The starting design was a 70-residue helical minibinder that sat with its first two helices against the strands and adjoining loops of a DUF2283 domain-containing protein from Bacillus.

Target sequence: MKRTISYDQTIDIGYIYLLPPGIGTIKETIELDVNECVNADIDKQGRVAGLELFAKEAEVLKHTPVYEDELSLRFTDQEVLSTYHLSGIEFQFSTPDHNGLIGITIVDPLRYNIKRKTRKKPF

Starting binder sequence: DYIRILKGIHRVLKYVPDQFYEMVREMARAALIEYKKTGDLDVLQNALDEMFELFPEVKEIDAAERAAEQ

Co-folded model of the target and the binder:
């Protein structure tokens, strides 16, 4: 599964769609308390519909993600040294002070209408 | 500061009618190139001010969204 990602290096701005483009109405845009270079577009249902990345945080979008599925998006193999949680999303950073966004994970899949498959059968 | 001005420019790009998107993007690109050569933030701020003069409705949206970020 691949998400739509927009990156404009000439103006240092990038965008990650967590919900398909054009789905839902954005109610507000908020800045992460821990990182002014990361904004979240919040829809009317309180979900993060997309992420606005600015300046140095946008640069990670130059590269193809190293891992992606319905719940997770990871841009680098760097160790996660800090996290931040907002609206059922875990933001993953490469520094202890929440700089260097390297991934996100949807930790509340039901809020995002993602049916989590749990295998009940043995291996 | 650079991030604050960049966020304002992004809001202009986000909310202008589609037919004006490329014009605003070129204004932003030109100002950012000059800023990166000189370190002069006034170049960026002046560009943003001009964009707000062209699209005063977006200036109102920018003010509202900045207040919501508090």

On binder helix 1, Ile3, Leu6, Lys7 and His10 covered a target patch that included Ile13, Cys37, Phe54 and Ala55, while Tyr2, Lys7, His10 and Lys14 engaged the surrounding acidic side chains. Helix 2 presented Arg25, Arg29, Leu32 and Lys36 to the target segment from Asp8 to Asp12, and Glu69 of helix 4 lay beside target Glu31. All structures and outcomes given here are a structural model's predictions, plausible but untested by experiment. Each mutant was compared with the parent, the best design at that point.

The Leu6Ile mutant, in helix 1, scored below the parent. Leucine had rested against target Ala55, whereas the mutant could not be placed reliably on the target. Branching next to the backbone may suit this site poorly, although there were no dependable contacts to show it.

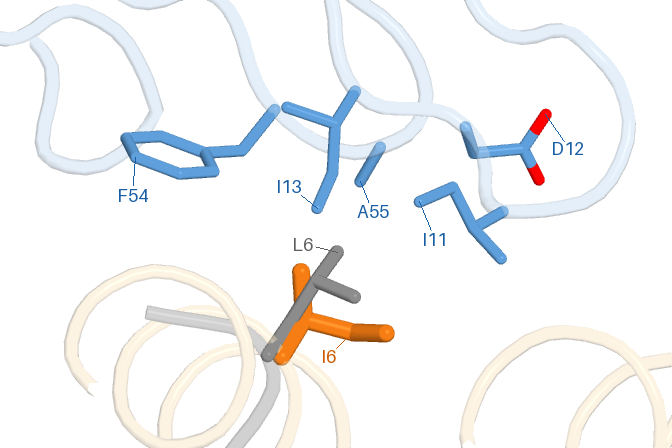
Leu6Ile, with the old side chain in gray, the new one in orange, and target Ile11, Asp12, Ile13, Phe54 and Ala55 in blue. Dashes in these pictures mark polar contacts in a single prediction; the text follows the consensus of the predictions, so the two can differ.

Arg29Lys, in helix 2, left predicted binding essentially unchanged. Lysine lay against target Thr10 as arginine had, suggesting that either long, basic side chain could supply this contact. Arginine was retained.

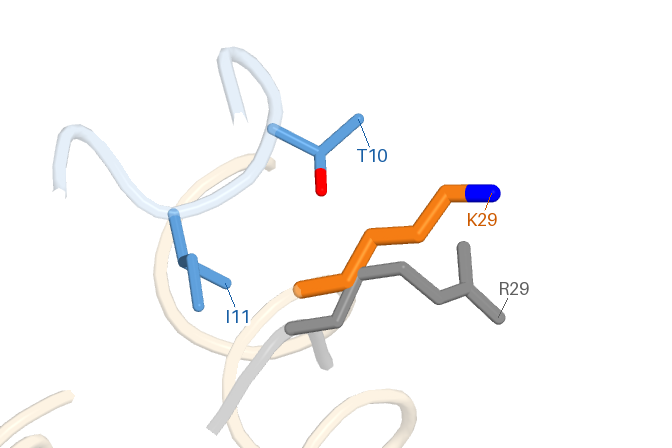
Arg29Lys beside target Thr10 and Ile11.

Lys7Phe, in helix 1, produced a large predicted loss. Lysine had formed a salt bridge with target Glu31, hydrogen-bonded to Asn39 and the Glu36 backbone, and leaned on Phe54. No trustworthy pose emerged for the mutant, probably because a phenyl ring can replace neither the charge nor the hydrogen bonds.

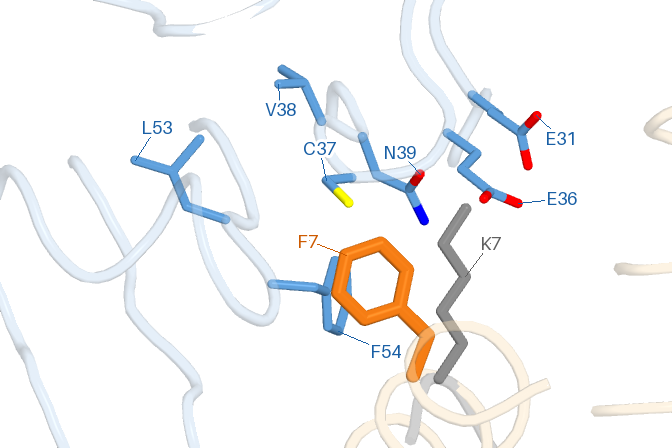
Lys7Phe laid onto the parent's pose, with target residues including Glu31, Glu36, Asn39 and Phe54.

With Leu6Tyr, predicted binding was weaker. The binder's position became uncertain, so the leucine contact with target Ala55 had no clear counterpart. A bulky ring with a polar tip may have been difficult to accommodate there.

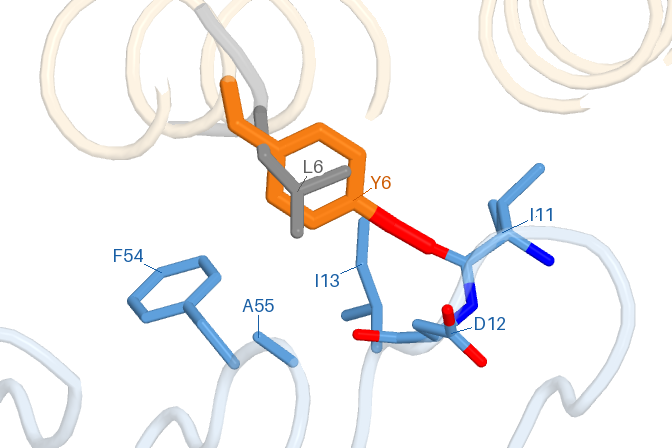
Leu6Tyr among target Ile11, Asp12, Ile13, Phe54 and Ala55.

The predicted effect of Leu6Gly was strongly negative. This mutant also lacked a well-defined binding mode. Glycine removes the side chain that had met target Ala55 and tends to destabilize helices, and either effect could have contributed.

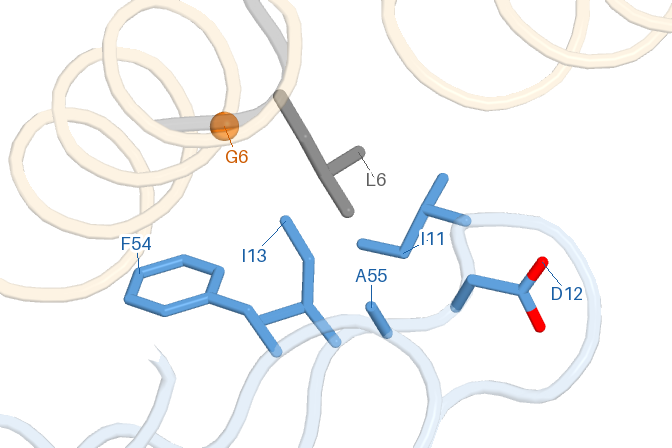
Leu6Gly and nearby target residues, including Ile13, Phe54 and Ala55.

Glu69Asn, in helix 4, gave a predicted gain, and this mutant became the parent. Glutamate had held a negative charge close to target Glu31, whereas asparagine hydrogen-bonded to the backbone of target Thr29 and Glu31. Exchanging repulsion for backbone bonds apparently outweighed the loss of a hydrogen bond from binder Lys14 to target Thr29.

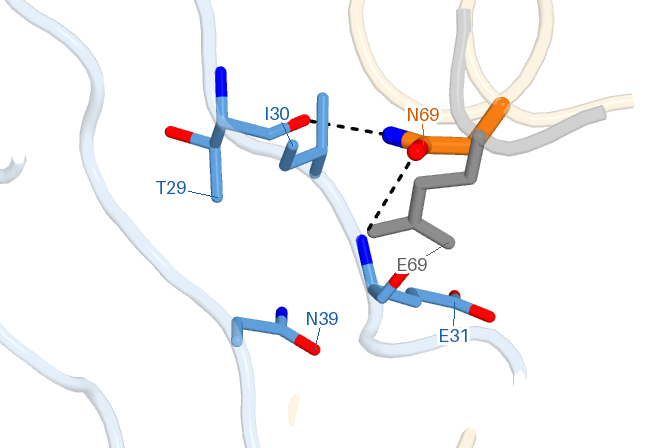
Glu69Asn alongside target Thr29, Ile30, Glu31 and Asn39.

Leu6Ile, now made in the Asn69 background, scored below the parent. Here leucine contacted target Asp12, Phe54 and Ala55, but isoleucine only grazed Ile13 and Phe54, and binder Lys36 lost its salt bridge to target Asp12. Because the two side chains are isomers, the result pointed to shape as a requirement beyond hydrophobicity.

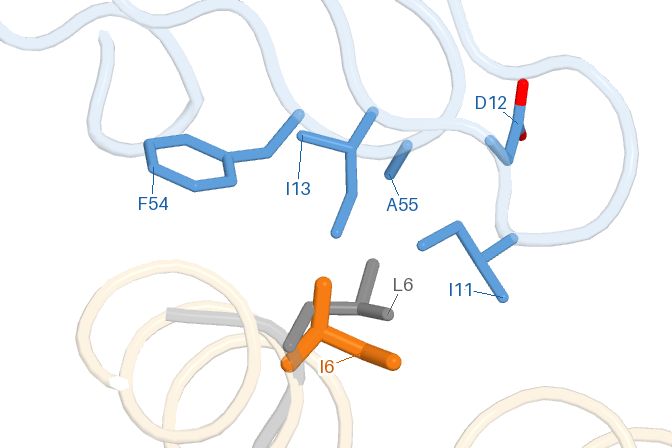
Leu6Ile with target Ile11, Asp12, Ile13, Phe54 and Ala55.

Arg25Lys, in helix 2, scored about level with the parent and was not kept. Lysine preserved the salt bridge to target Asp8 and also lay against that residue. Elsewhere, binder Arg29 gained a salt bridge to Asp8 and binder Glu65 a hydrogen bond to target Thr29, while binder Asp1 approached the like-charged target Glu36. These changes may have offset one another.

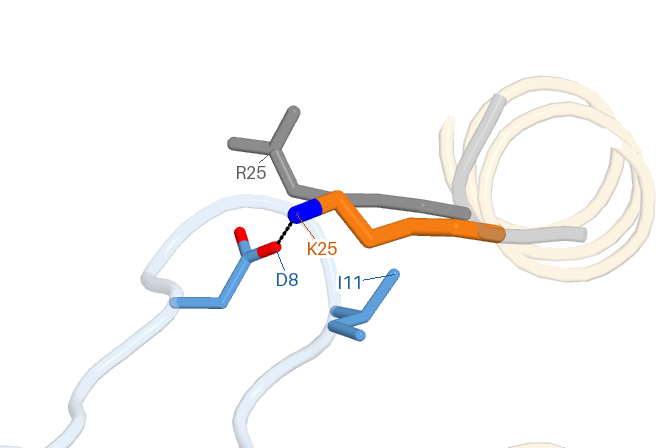
Arg25Lys next to target Asp8 and Ile11.

With Arg25Leu, predicted binding was much stronger, and the replacement was carried forward. Leucine gave up the salt bridge and only brushed target Asp8 and Ile11. However, binder Arg29 now paired with Asp8, binder Ile33 met target Thr10, and binder Lys36 hydrogen-bonded to the Thr10 backbone. The Arg29 bridge had also appeared with Arg25Lys, so it was unlikely to be the whole explanation. A shorter, uncharged residue may have let helix 2 settle more favorably against the target loop.

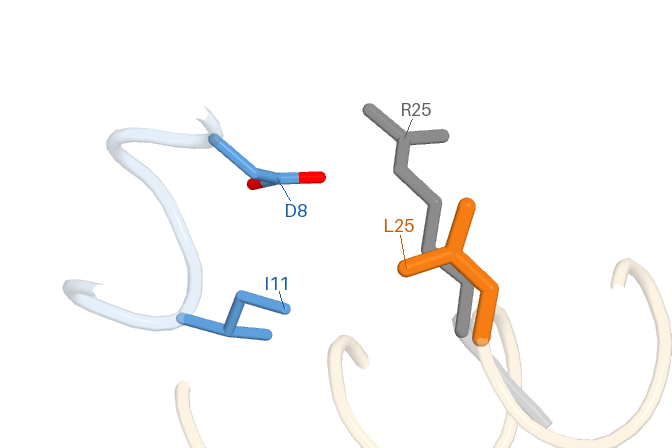
Arg25Leu with target Asp8 and Ile11.

Ile3Gln, in helix 1, resulted in a predicted loss. Isoleucine had spanned target Glu36 and Cys37, while glutamine touched only Cys37. The polar, flexible side chain seemed to cover this loop less effectively.

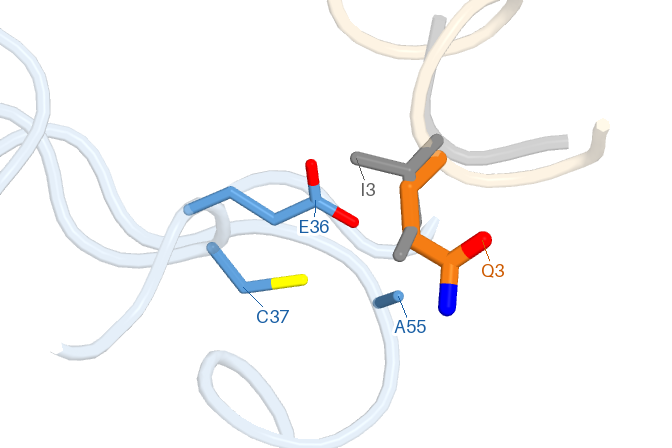
Ile3Gln near target Glu36, Cys37 and Ala55.

The predicted effect of Ile33Leu, in helix 2, was neutral, and isoleucine stayed. Unlike isoleucine, which touched target Thr10, leucine made no consistent contact, and binder Lys36 lost its bond to the Thr10 backbone. In possible compensation, binder Arg29 hydrogen-bonded to Thr10 and binder Leu6 reached target Asp12 and Ile13.

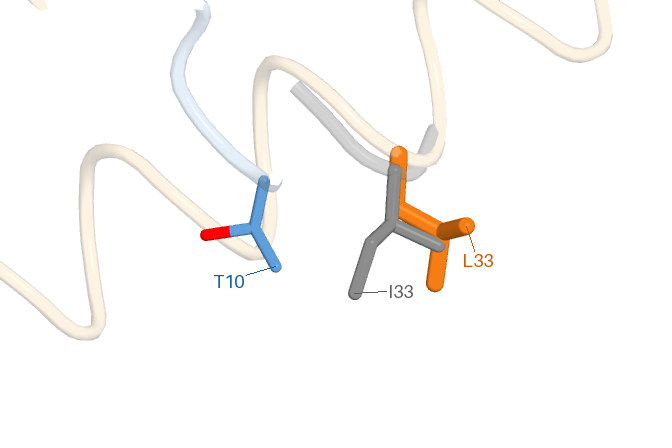
Ile33Leu beside target Thr10.

Asn69Ser weakened predicted binding. Asparagine had bonded to the backbone of target Thr29 and Glu31 and lain along Ile30 and Glu31, whereas serine made only marginal contact with Thr29 and Ile30. Serine was probably too short, implying that asparagine offered more than the absence of a negative charge.

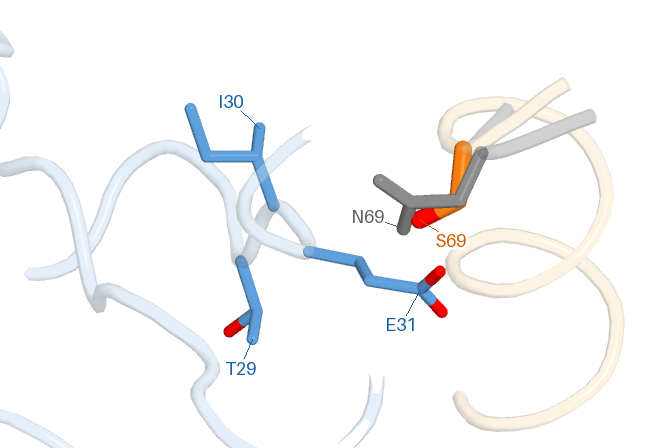
Asn69Ser with target Thr29, Ile30 and Glu31.

Leu6Phe scored far below the parent. In place of the leucine contact with target Ala55, the ring met Ile11, Asp12, Ile13 and Phe54. Binder Leu25 also gained packing against target Ile11, and binder Arg29 a hydrogen bond to target Thr10. However, binder Tyr2 lost its hydrogen bond to target Asp12, and binder His10 and Ile33 lost their packing against target Glu52 and Thr10, respectively. The ring may have made room for itself at the expense of the surrounding fit.

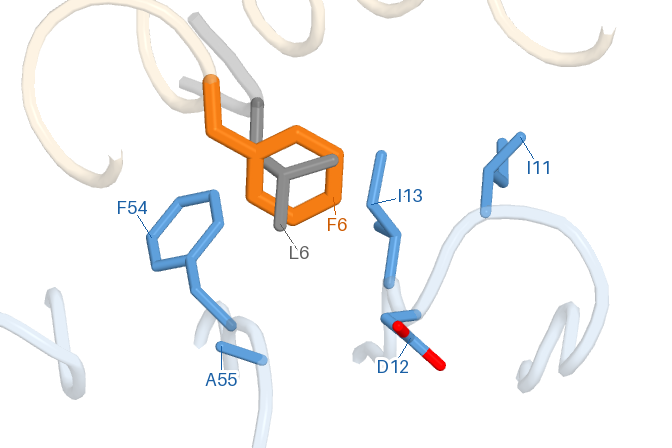
Leu6Phe among target Ile11, Asp12, Ile13, Phe54 and Ala55.

Leu32Tyr, in helix 2, made no appreciable difference to predicted binding and was not adopted. Leucine had touched only target Ile11, while tyrosine extended across Thr10 to Asp12 and hydrogen-bonded to Asp12. Helix 1 also gained packing against target Ile13, Tyr15 and Glu52. Binder Lys36, however, lost its links to both Asp12 and the Thr10 backbone, which may have cancelled the additions.

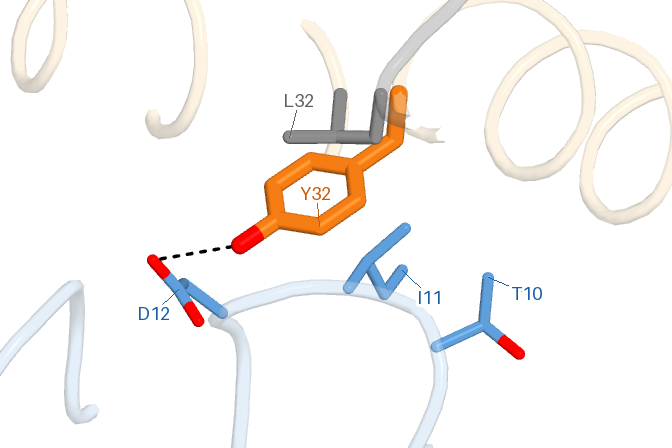
Leu32Tyr alongside target Thr10, Ile11 and Asp12.

Leu32Ser scored above the parent and succeeded it. Serine kept the contact with target Ile11 and added Thr10, while binder Tyr2 gained packing against target Asp12, and binder Leu6 against Asp12 and Ile13. A small residue may have allowed a closer fit, but similar Leu6 contacts had arisen in neutral mutants, so the contacts explained the gain only in part.

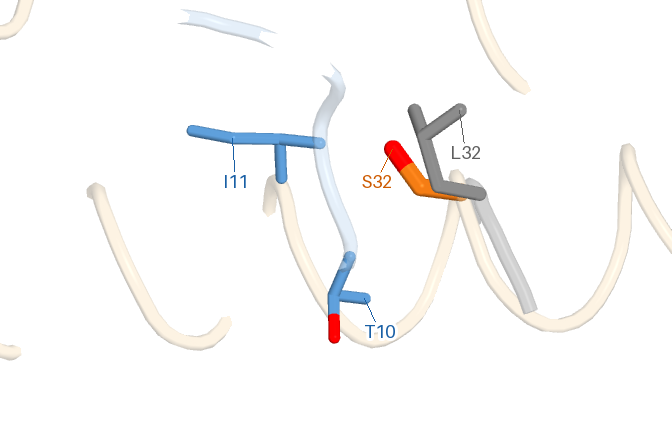
Leu32Ser next to target Thr10 and Ile11.

Ile3Val brought neither a predicted gain nor a loss, and the parent was retained. Valine covered target Glu36 and Cys37 as isoleucine had, suggesting that a branched hydrophobic side chain sufficed even when a carbon smaller.

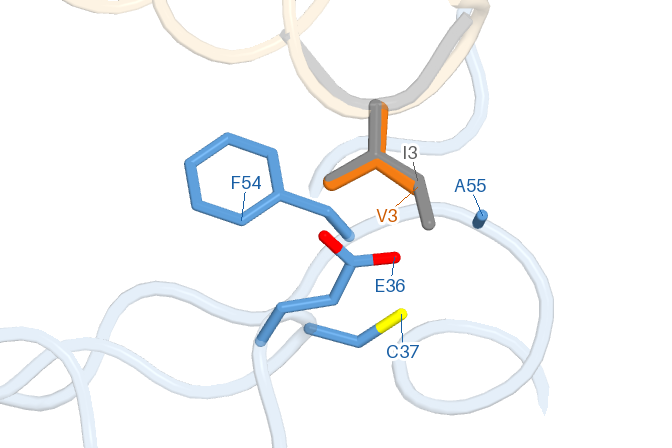
Ile3Val with target Glu36, Cys37, Phe54 and Ala55.

His10Arg, in helix 1, scored about the same as the parent and was not carried forward. Both side chains lay against target Ile13, Tyr15, Glu52 and Phe54, and arginine turned the hydrogen bond to Glu52 into a salt bridge. Binder Ile9 additionally reached target Ile13, and binder Lys14 bonded to target Thr29. The cost of ordering and partly burying arginine may have balanced these interactions.

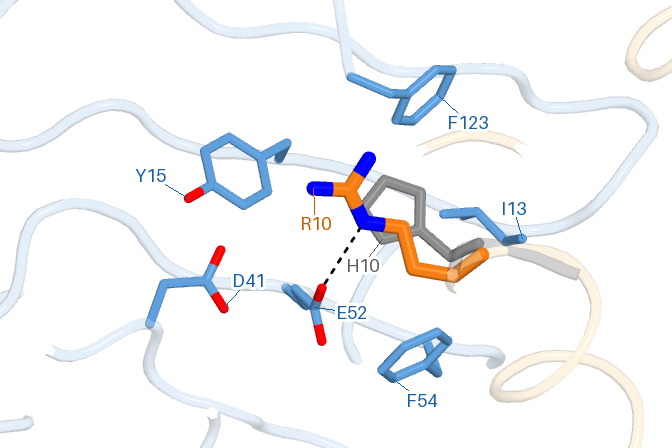
His10Arg with target residues including Ile13, Tyr15, Asp41, Glu52 and Phe54.

The best design overall was Arg25Leu + Leu32Ser + Glu69Asn, which scored far above the starting design and had a confidently predicted interface.

Final binder sequence: DYIRILKGIHRVLKYVPDQFYEMVLEMARAASIEYKKTGDLDVLQNALDEMFELFPEVKEIDAAERAANQ

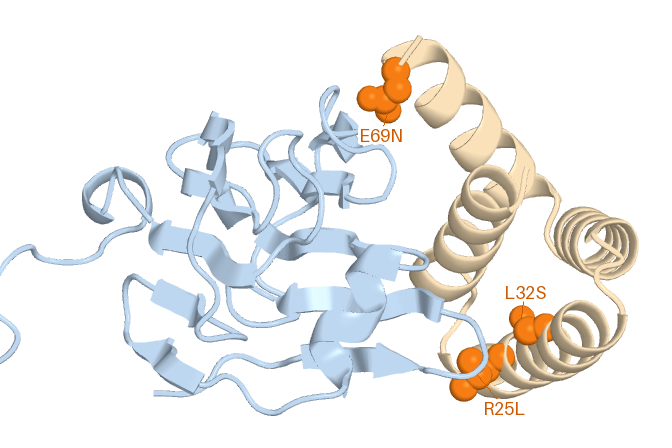
The final complex, with the target in pale blue, the binder in pale orange, and the side chains from Arg25Leu + Leu32Ser + Glu69Asn as orange spheres.

Taken together, the predictions favored a binder that covered the target's hydrophobic patch with well-fitting side chains and met its acidic rim with basic ones. On helix 1, leucine was preferred at position 6 over isoleucine, aromatic residues and glycine, and lysine at position 7 was much preferred over phenylalanine. Position 3 accepted isoleucine or valine but disfavored glutamine, and position 10 accepted histidine or arginine. Binder Tyr2 and Lys36 engaged target Asp12, and binder Lys14 paired with target Asp41 and Glu52, although these positions were never varied.

On helix 2, the predictions favored leucine over a basic residue at position 25 and a small serine at position 32, with Arg29 supplying the salt bridge to target Asp8. Conservative replacements at positions 29 and 33 were tolerated in the backgrounds tested. Position 69 was best served by asparagine, neutral and long enough to reach the backbone of the target strand. The features to avoid were an acid facing target Glu31, loss of the Lys7 polar network, and a change of size or shape at position 6, even one that added contacts of its own.